# Designing a minibinder against a DUF2314 domain

The binder covers a mixed surface of strands, loops and helix on a DUF2314 domain-containing protein from Flavobacteriaceae, where aromatic and aliphatic side chains lie among acidic ones. The binder has 72 residues and docks mainly through its third helix. Every structure and binding outcome here is predicted by computer, not measured.

Target sequence: MLSSCKENTSAKTERNGEPDVYNVEDDNAKMNQAMEAAKNSVQEFQDALLSDNPNFEFFAIKQKFEAIEGTEHIWIQDIQLVDTDFMGIVANEPVYAQKVKLGDTISIDRSNISDWMYYDEGKVVGGYTIRVIRDELSPEEQAQFDDENGLIFK

Starting binder: MFSLSLKDFEGEFEEFLRITDIEEAKKAMKNFKEEFKKVKEEAKKGGISREEYFQYINYYRRFMRYYFKLKE

Predicted starting complex, target first:
């Protein structure tokens, strides 16, 4: 078919032409639940960040951006807390949200946080939306996904 | 005087995959952490493109994954 899949994620998603776009509704429901779980647990992320524990690395927040074309979720890495504001570096190339660019330092809009993650001795804490994407993969695809993205899940 | 290329970082990752001794791996991981600090500082100065910076991050994450799986 002319446009089998409309997934617009990182450059690593070109392999996903097989997933049927029509089945995305179930994934959207699971994705919405994951985003809600992340949003309701941001305090856990903040506590970890403020702990200064040397075993905790790669603090990242995924933020929703509104554009005329629709909603876009973008990962912001190297998160720091300055006063009460999270700040970090844009880590995805935006497709629609042209107000930010890969590599920009920005302040996080807390009301639009849709995920968070950090590594605890190499293991992912959080990453609720990443787990949804991963759970759709076959075991072989999961192993490759984990290796290519440097992930260890409990 | 930033000299660590993405190809150099990839090569270090490939050599890291050959390490089976945990004490040798700890030393290598510490070295990667120090090199990544330099990558981060260079990225802030604009000496590394945005695309390259993301690739350095991804290699560092893959280092971490191998290292912590080895500790198990």
């Amino acid at each position: 078919m002319l446009s089998s899949c409309k997934e617009n994620t990182s450059a690593k998603t070109e392999r996903n032409g097989e997933p049927d776009v029509y089945n995305v509704e179930d994934d959207n429901a699971k994705m919405n639940q994951a985003m809600e779980a992340a949003k309701n647990s941001v305090q856990e992320f903040q506590d970890a960040l403020l702990s200064d524990n040397p075993n905790f690395e790669f603090f990242a927040i995924k933020q929703k951006f509104e554009a005329i074309e629709g909603t876009e979720h973008i990962w912001i890495q190297d998160i720091q807390l300055v006063d009460t504001d999270f700040m970090g570096i844009v880590a995805n190339e935006p497709v629609y949200a042209q107000k930010v660019k890969l590599g920009d330092t920005i302040s996080i809009d807390r009301s639009n946080i849709s995920d968070w993650m950090y590594y605890d001795e190499g293991k992912v804490v959080g990453g609720y939306t990443i787990r949804v994407i991963r759970d759709e993969l076959s075991p072989e695809e999961q192993a490759q996904f984990d290796d290519e993205n440097g992930l260890i899940f409990k | 005087m930033f000299s660590l290329s993405l190809k150099d970082f990839e090569g270090e990752f490939e050599e890291f995959l050959r390490i089976t001794d945990i004490e040798e791996a700890k030393k290598a991981m510490k070295n990667f952490k120090e090199e990544f600090k330099k990558v981060k500082e260079e990225a802030k100065k604009g000496g590394i493109s945005r695309e390259e910076y993301f690739q350095y991050i991804n290699y560092y994450r893959r280092f971490m994954r191998y290292y912590f799986k080895l500790k198990e």

Each round makes one change to the running best, initially the starting binder, and is judged against it. Changes are always in the binder, and target residues are marked as such.

## Along the binder's third helix

Problem 1. Arg50 lies against target Leu102 and Gly103 and hydrogen-bonds to the leucine's backbone. Which way does Arg50Ala move predicted binding?

Solution. Sharply upward, and the change is kept. Ala50 still touches target Leu102, and binder Phe54 now reaches target Val90. Removing a long, charged side chain may let the helix settle against this hydrophobic patch.

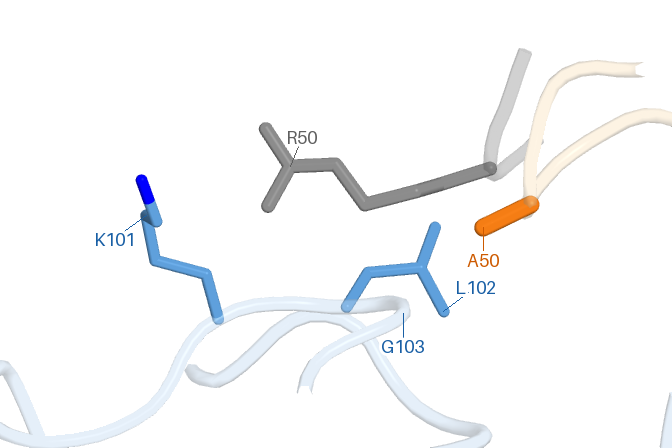
Arg50Ala beside target Lys101, Leu102 and Gly103, with the old side chain gray, the new one orange and target residues blue. Dashes in these pictures mark polar contacts in a single prediction; the text goes by what most predictions agree on, which may be fewer bonds.

Problem 2. Arg65 rests on target Asp146, Asp147, Gly150, Leu151 and Ile152, forming a salt bridge to Asp147 and a hydrogen bond to the Leu151 backbone. Does Arg65Ala make the modelled binder stick better?

Solution. No, predicted binding worsens, so Arg65 stays. Alanine reaches only target Gly150 and Ile152, and binder Arg62 also loses its bridge to target Asp147. Leaving that acid unpaired is probably costly.

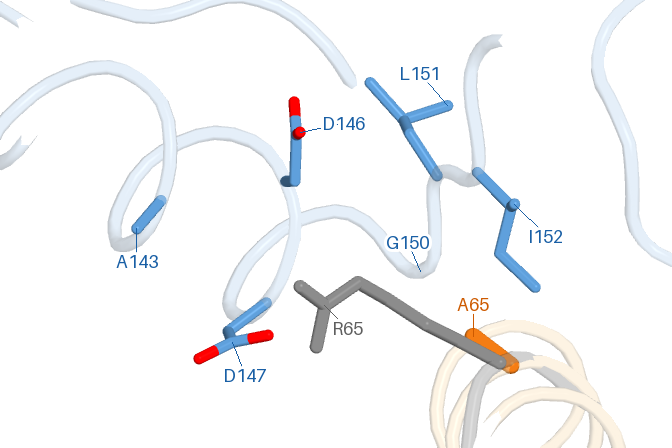
Arg65Ala with target Asp146, Asp147 and Gly150 to Ile152.

Problem 3. Tyr53 touches and hydrogen-bonds to target Asp78. Is Tyr53Val enhancing, neutral or detrimental for predicted affinity?

Solution. Strongly detrimental, and it is discarded. Val53 makes no lasting contact with the target, probably because it lacks both tyrosine's reach and its hydroxyl.

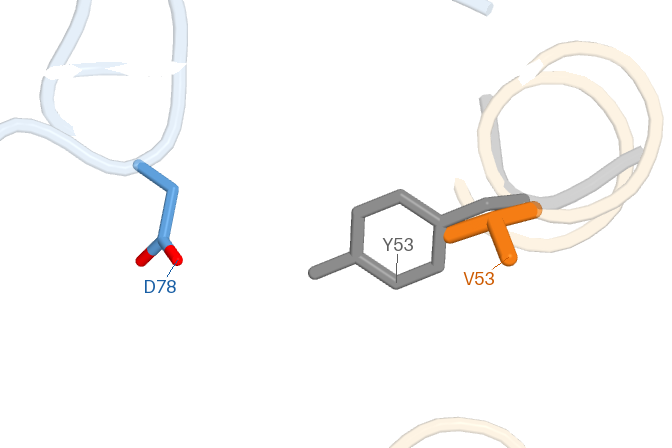
Tyr53Val beside target Asp78.

## Around target Phe58 and Asp147

Problem 4. Met64 nestles against target Phe58, Tyr119 and Gly122. What does Met64Asn do to computed affinity?

Solution. It raises it, and the change joins the running best. Asn64 touches only target Phe58. Binder Glu72 gains a salt bridge to target Lys123, while binder Ile57 slips off target Phe58. A smaller, polar residue may fit better here, though the contacts do not settle why.

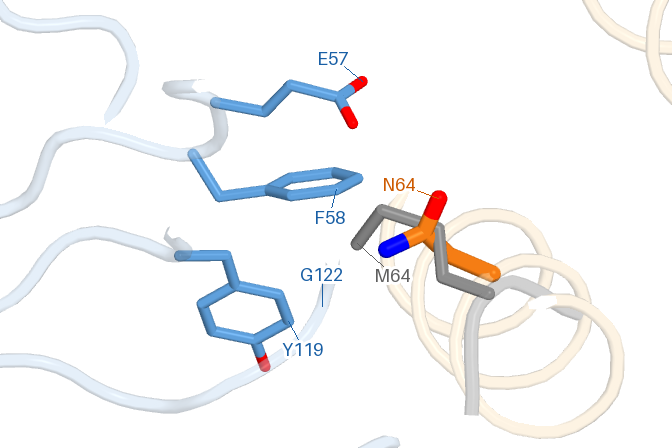
Met64Asn with target Glu57, Phe58, Tyr119 and Gly122.

Problem 5. Arg61 lies across target Phe58, Tyr119 and Gly150 and hydrogen-bonds to target Gln77. With Arg61Met, is predicted binding up, down or flat?

Solution. Down, so Arg61 stays. Methionine preserves the packing but loses the hydrogen bond, and the salt bridges from binder Arg62 and Glu72 disappear. Arginine's polar tip seems to matter beyond the packing of its stem.

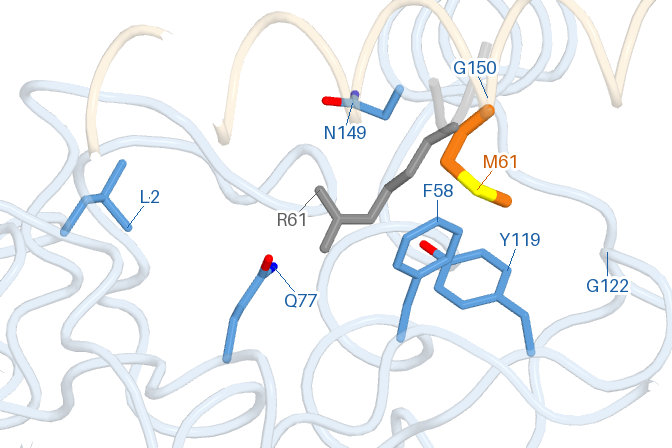
Arg61Met with target Phe58, Gln77, Tyr119 and Gly150.

Problem 6. Arg65 pairs with target Asp147 and bonds to the backbone of target Leu151. Suppose Arg65Asn were present: would the model give a poorer binder?

Solution. Yes, a far poorer one, and it is dropped. No reliable bound arrangement emerges, so new contacts cannot be read. Asparagine is polar but presumably too short, and lacking the charge, to replace arginine.

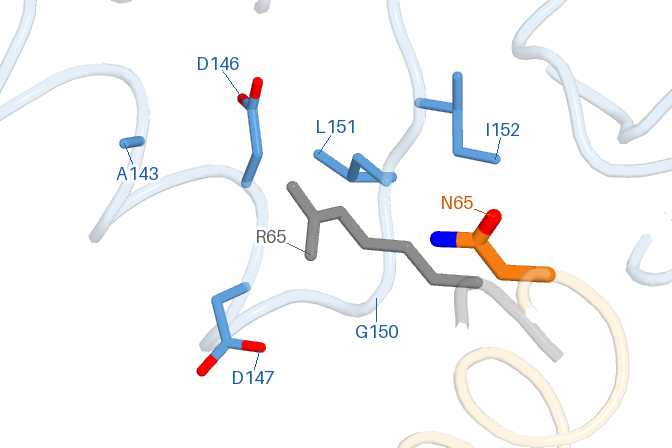
Arg65Asn with target Asp146, Asp147 and Gly150 to Ile152.

Problem 7. Arg65 also packs broadly against target Asp146, Asp147 and Gly150 to Ile152. In which direction does Arg65Phe shift predicted binding?

Solution. Steeply downward, so the running best stands. The ring touches the same residues but forms neither the salt bridge nor the hydrogen bond, and binder Asn58 and Arg62 lose touch with target Glu148. All three replacements suggest that this site needs length and positive charge together.

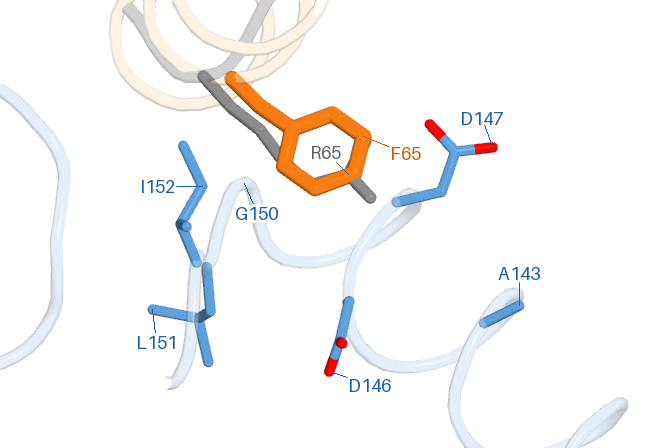
Arg65Phe with target Asp146, Asp147 and Gly150 to Ile152.

## Target Gln77, Asp78 and their surroundings

Problem 8. Lys40, on the binder's second helix, only grazes target Asp78. Is Lys40Arg expected to improve the grip?

Solution. No, predicted binding stays roughly where it was, and Lys40 remains. Arginine is just as marginal a neighbour of target Asp78, so swapping one positive group for another likely alters little.

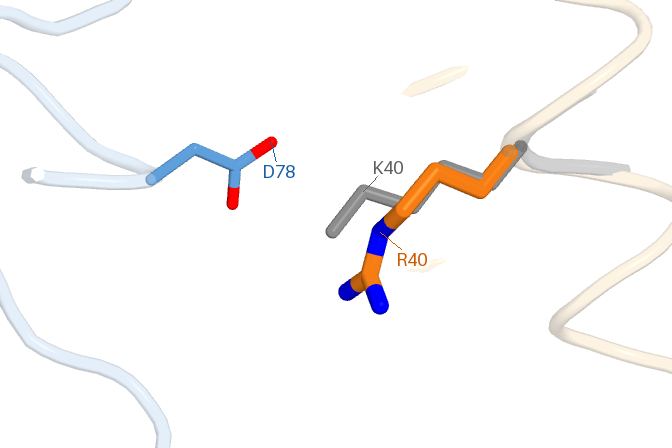
Lys40Arg near target Asp78.

Problem 9. Arg61 spans target Phe58, Tyr119 and Gly150 and bonds to target Gln77. How would you classify the computed effect of Arg61Ile?

Solution. Severely detrimental, and it is rejected. The prediction finds no trustworthy docked position. Like methionine, isoleucine cannot supply the hydrogen bond, and its short, branched shape may spoil the packing too.

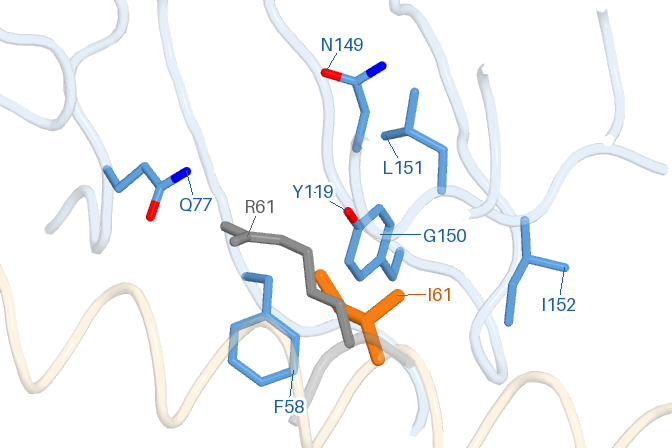
Arg61Ile with target Phe58, Gln77, Tyr119 and Gly150.

Problem 10. Phe54 covers target Gln77, Ile89, Val90, Ala91 and Leu102. What does Phe54Asn do to predicted affinity?

Solution. Nothing meaningful, so Phe54 stays. Asn54 hydrogen-bonds to target Gln77 and the backbone of target Ala91, and binder Lys40 gains a bridge to target Asp78. These gains may offset the lost packing and the close approach of binder Glu51 to the like-charged target Glu93.

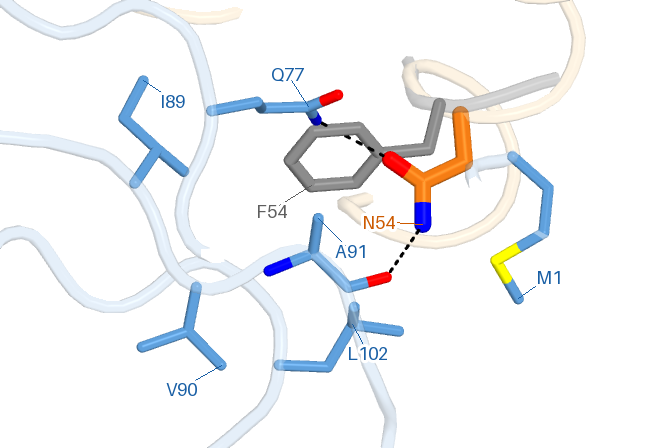
Phe54Asn with target Gln77, Ile89, Val90, Ala91 and Leu102.

Problem 11. Asn64 touches target Phe58. Does Asn64Thr send modelled binding up, down or leave it flat?

Solution. Flat, and Asn64 remains. Threonine keeps that contact, while binder Arg61 adds a hydrogen bond to the backbone of target Asn149. Either small polar residue appears to serve.

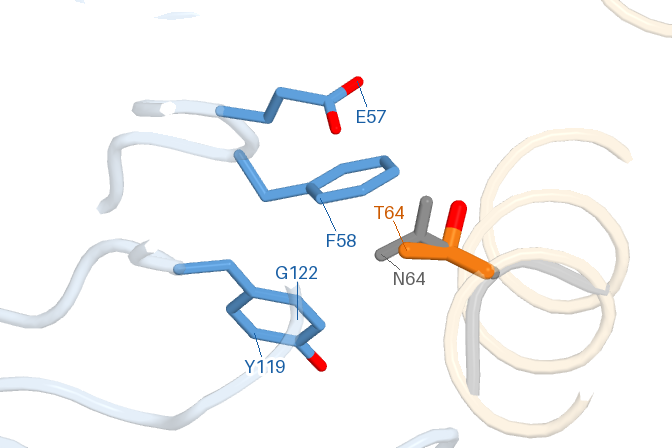
Asn64Thr with target Glu57, Phe58, Tyr119 and Gly122.

Problem 12. Lys40 sits just within reach of target Asp78. With Lys40Glu, would the binder be predicted to become poorer?

Solution. No, about as good as before, and the change is not adopted. Glu40 has no stable target contact. Since even reversing the charge is tolerated, this position probably contributes little.

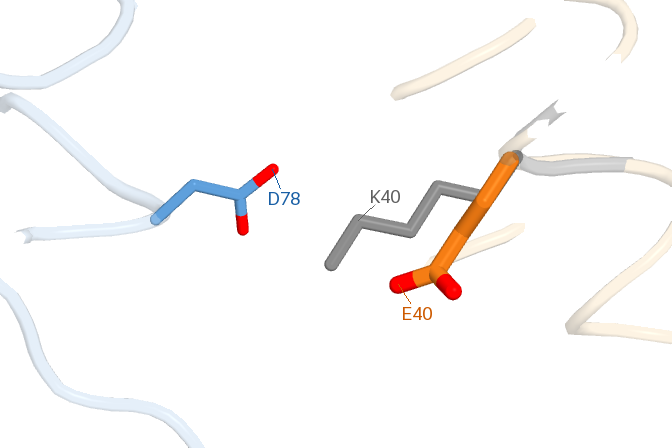
Lys40Glu near target Asp78.

## From the target's Glu121 loop to its N-terminus

Problem 13. Phe68 leans on target Glu121 and Gly122. Which way does predicted binding go with Phe68Tyr?

Solution. Neither way appreciably, so Phe68 stays. Tyrosine makes the same contacts, and its hydroxyl finds no evident partner. Binder Tyr60 loses its hydrogen bond to target Glu57 at little apparent cost.

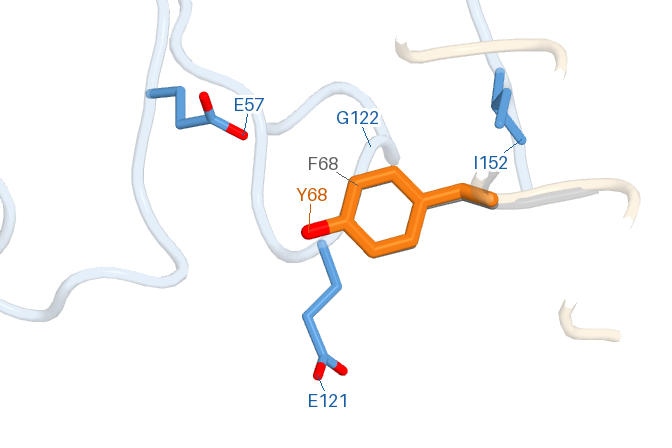
Phe68Tyr with target Glu57, Glu121, Gly122 and Ile152.

Problem 14. Ile57 only brushes target Phe58, Gln77 and Asp78. Does Ile57Lys help the binder stick in the model?

Solution. Yes, predicted binding improves, and the change is carried forward. Lys57 lies against target Phe58, hydrogen-bonds to target Gln77 and forms a salt bridge with target Asp78. A hydrocarbon stem with a charged tip appears to suit this mixed patch, although binder Tyr60 again loses its bond to target Glu57.

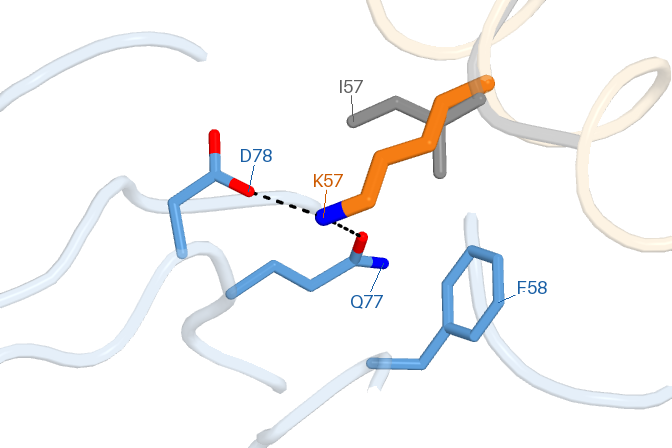
Ile57Lys with target Phe58, Gln77 and Asp78.

Problem 15. Glu72, at the binder's tail, is now only loosely in touch with target Lys123 and Ile152. Is Glu72Asn predicted to be enhancing, neutral or detrimental?

Solution. Neutral, and Glu72 remains. Asn72 holds no lasting contact, while binder Lys71 picks up a bridge to target Glu121. Such pairings at the edge are probably interchangeable.

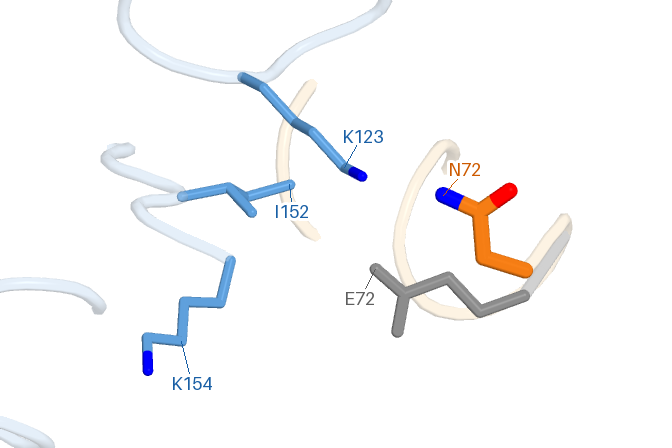
Glu72Asn near target Lys123, Ile152 and Lys154.

Problem 16. Phe63, on the third helix, has no persistent contact with the target. What does Phe63Met do to computed affinity?

Solution. It raises it, and the change is kept. Met63 also stays clear of the target, though binder Arg61 gains packing against target Gly150. The contacts hardly explain the gain, which may come from a shift within the binder.

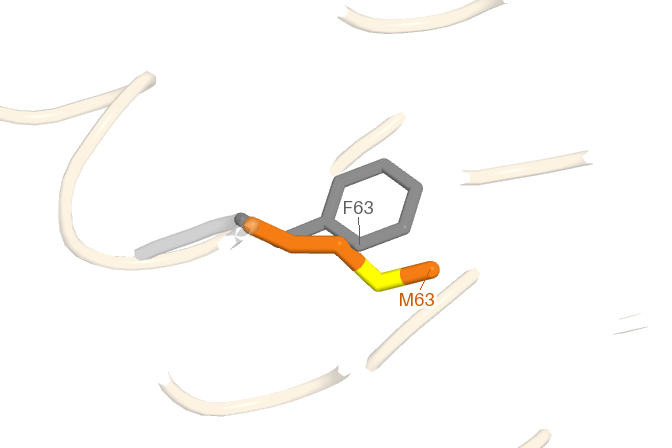
Phe63Met, with no target residue close enough to be drawn.

Problem 17. Asn58 touches target Met1 and hydrogen-bonds to the backbone of target Glu148. For Asn58Leu, is predicted binding up, down or flat?

Solution. Down, so Asn58 stays. Leucine rests on target Asn149 instead, and among several nearby shifts, binder Arg61 loses its bond to target Gln77. The exposed target backbone likely prefers a polar partner.

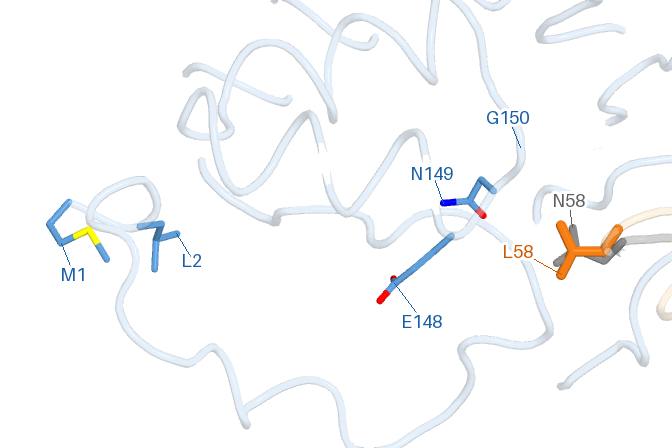
Asn58Leu with target Met1, Leu2, Glu148, Asn149 and Gly150.

## The whole interface

The best design overall carries Arg50Ala/Ile57Lys/Phe63Met/Met64Asn. It is predicted to bind far better than the starting binder, with a confidently modelled interface.

Final binder: MFSLSLKDFEGEFEEFLRITDIEEAKKAMKNFKEEFKKVKEEAKKGGISAEEYFQYKNYYRRMNRYYFKLKE

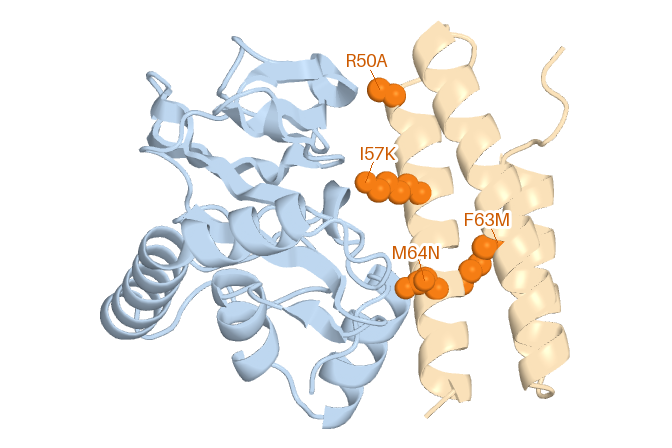
The final complex, with the target pale blue, the binder pale orange and side chains that differ from the start as orange spheres.

The predictions favor long side chains with polar tips along the binder's third helix. Arg65 pairs with target Asp147 and the Leu151 backbone. Arg61 and Lys57 lay their stems on target Phe58 and bond to target Gln77, while Lys57 and Tyr53 engage target Asp78. Asn58 supplies a hydrogen bond to the target's Glu148 backbone. Binder Arg62 also pairs with target Asp147, but its role is untested.

The models also favor a small residue at binder position 50, a small polar one at 64 and methionine over phenylalanine at 63. Positions 40, 54, 68 and 72 tolerate the alternatives tried. Avoid restoring the bulk at 50 or 64, removing the charge at 61 or 65, or trading the hydrogen bonds at 53 and 58 for purely hydrophobic side chains.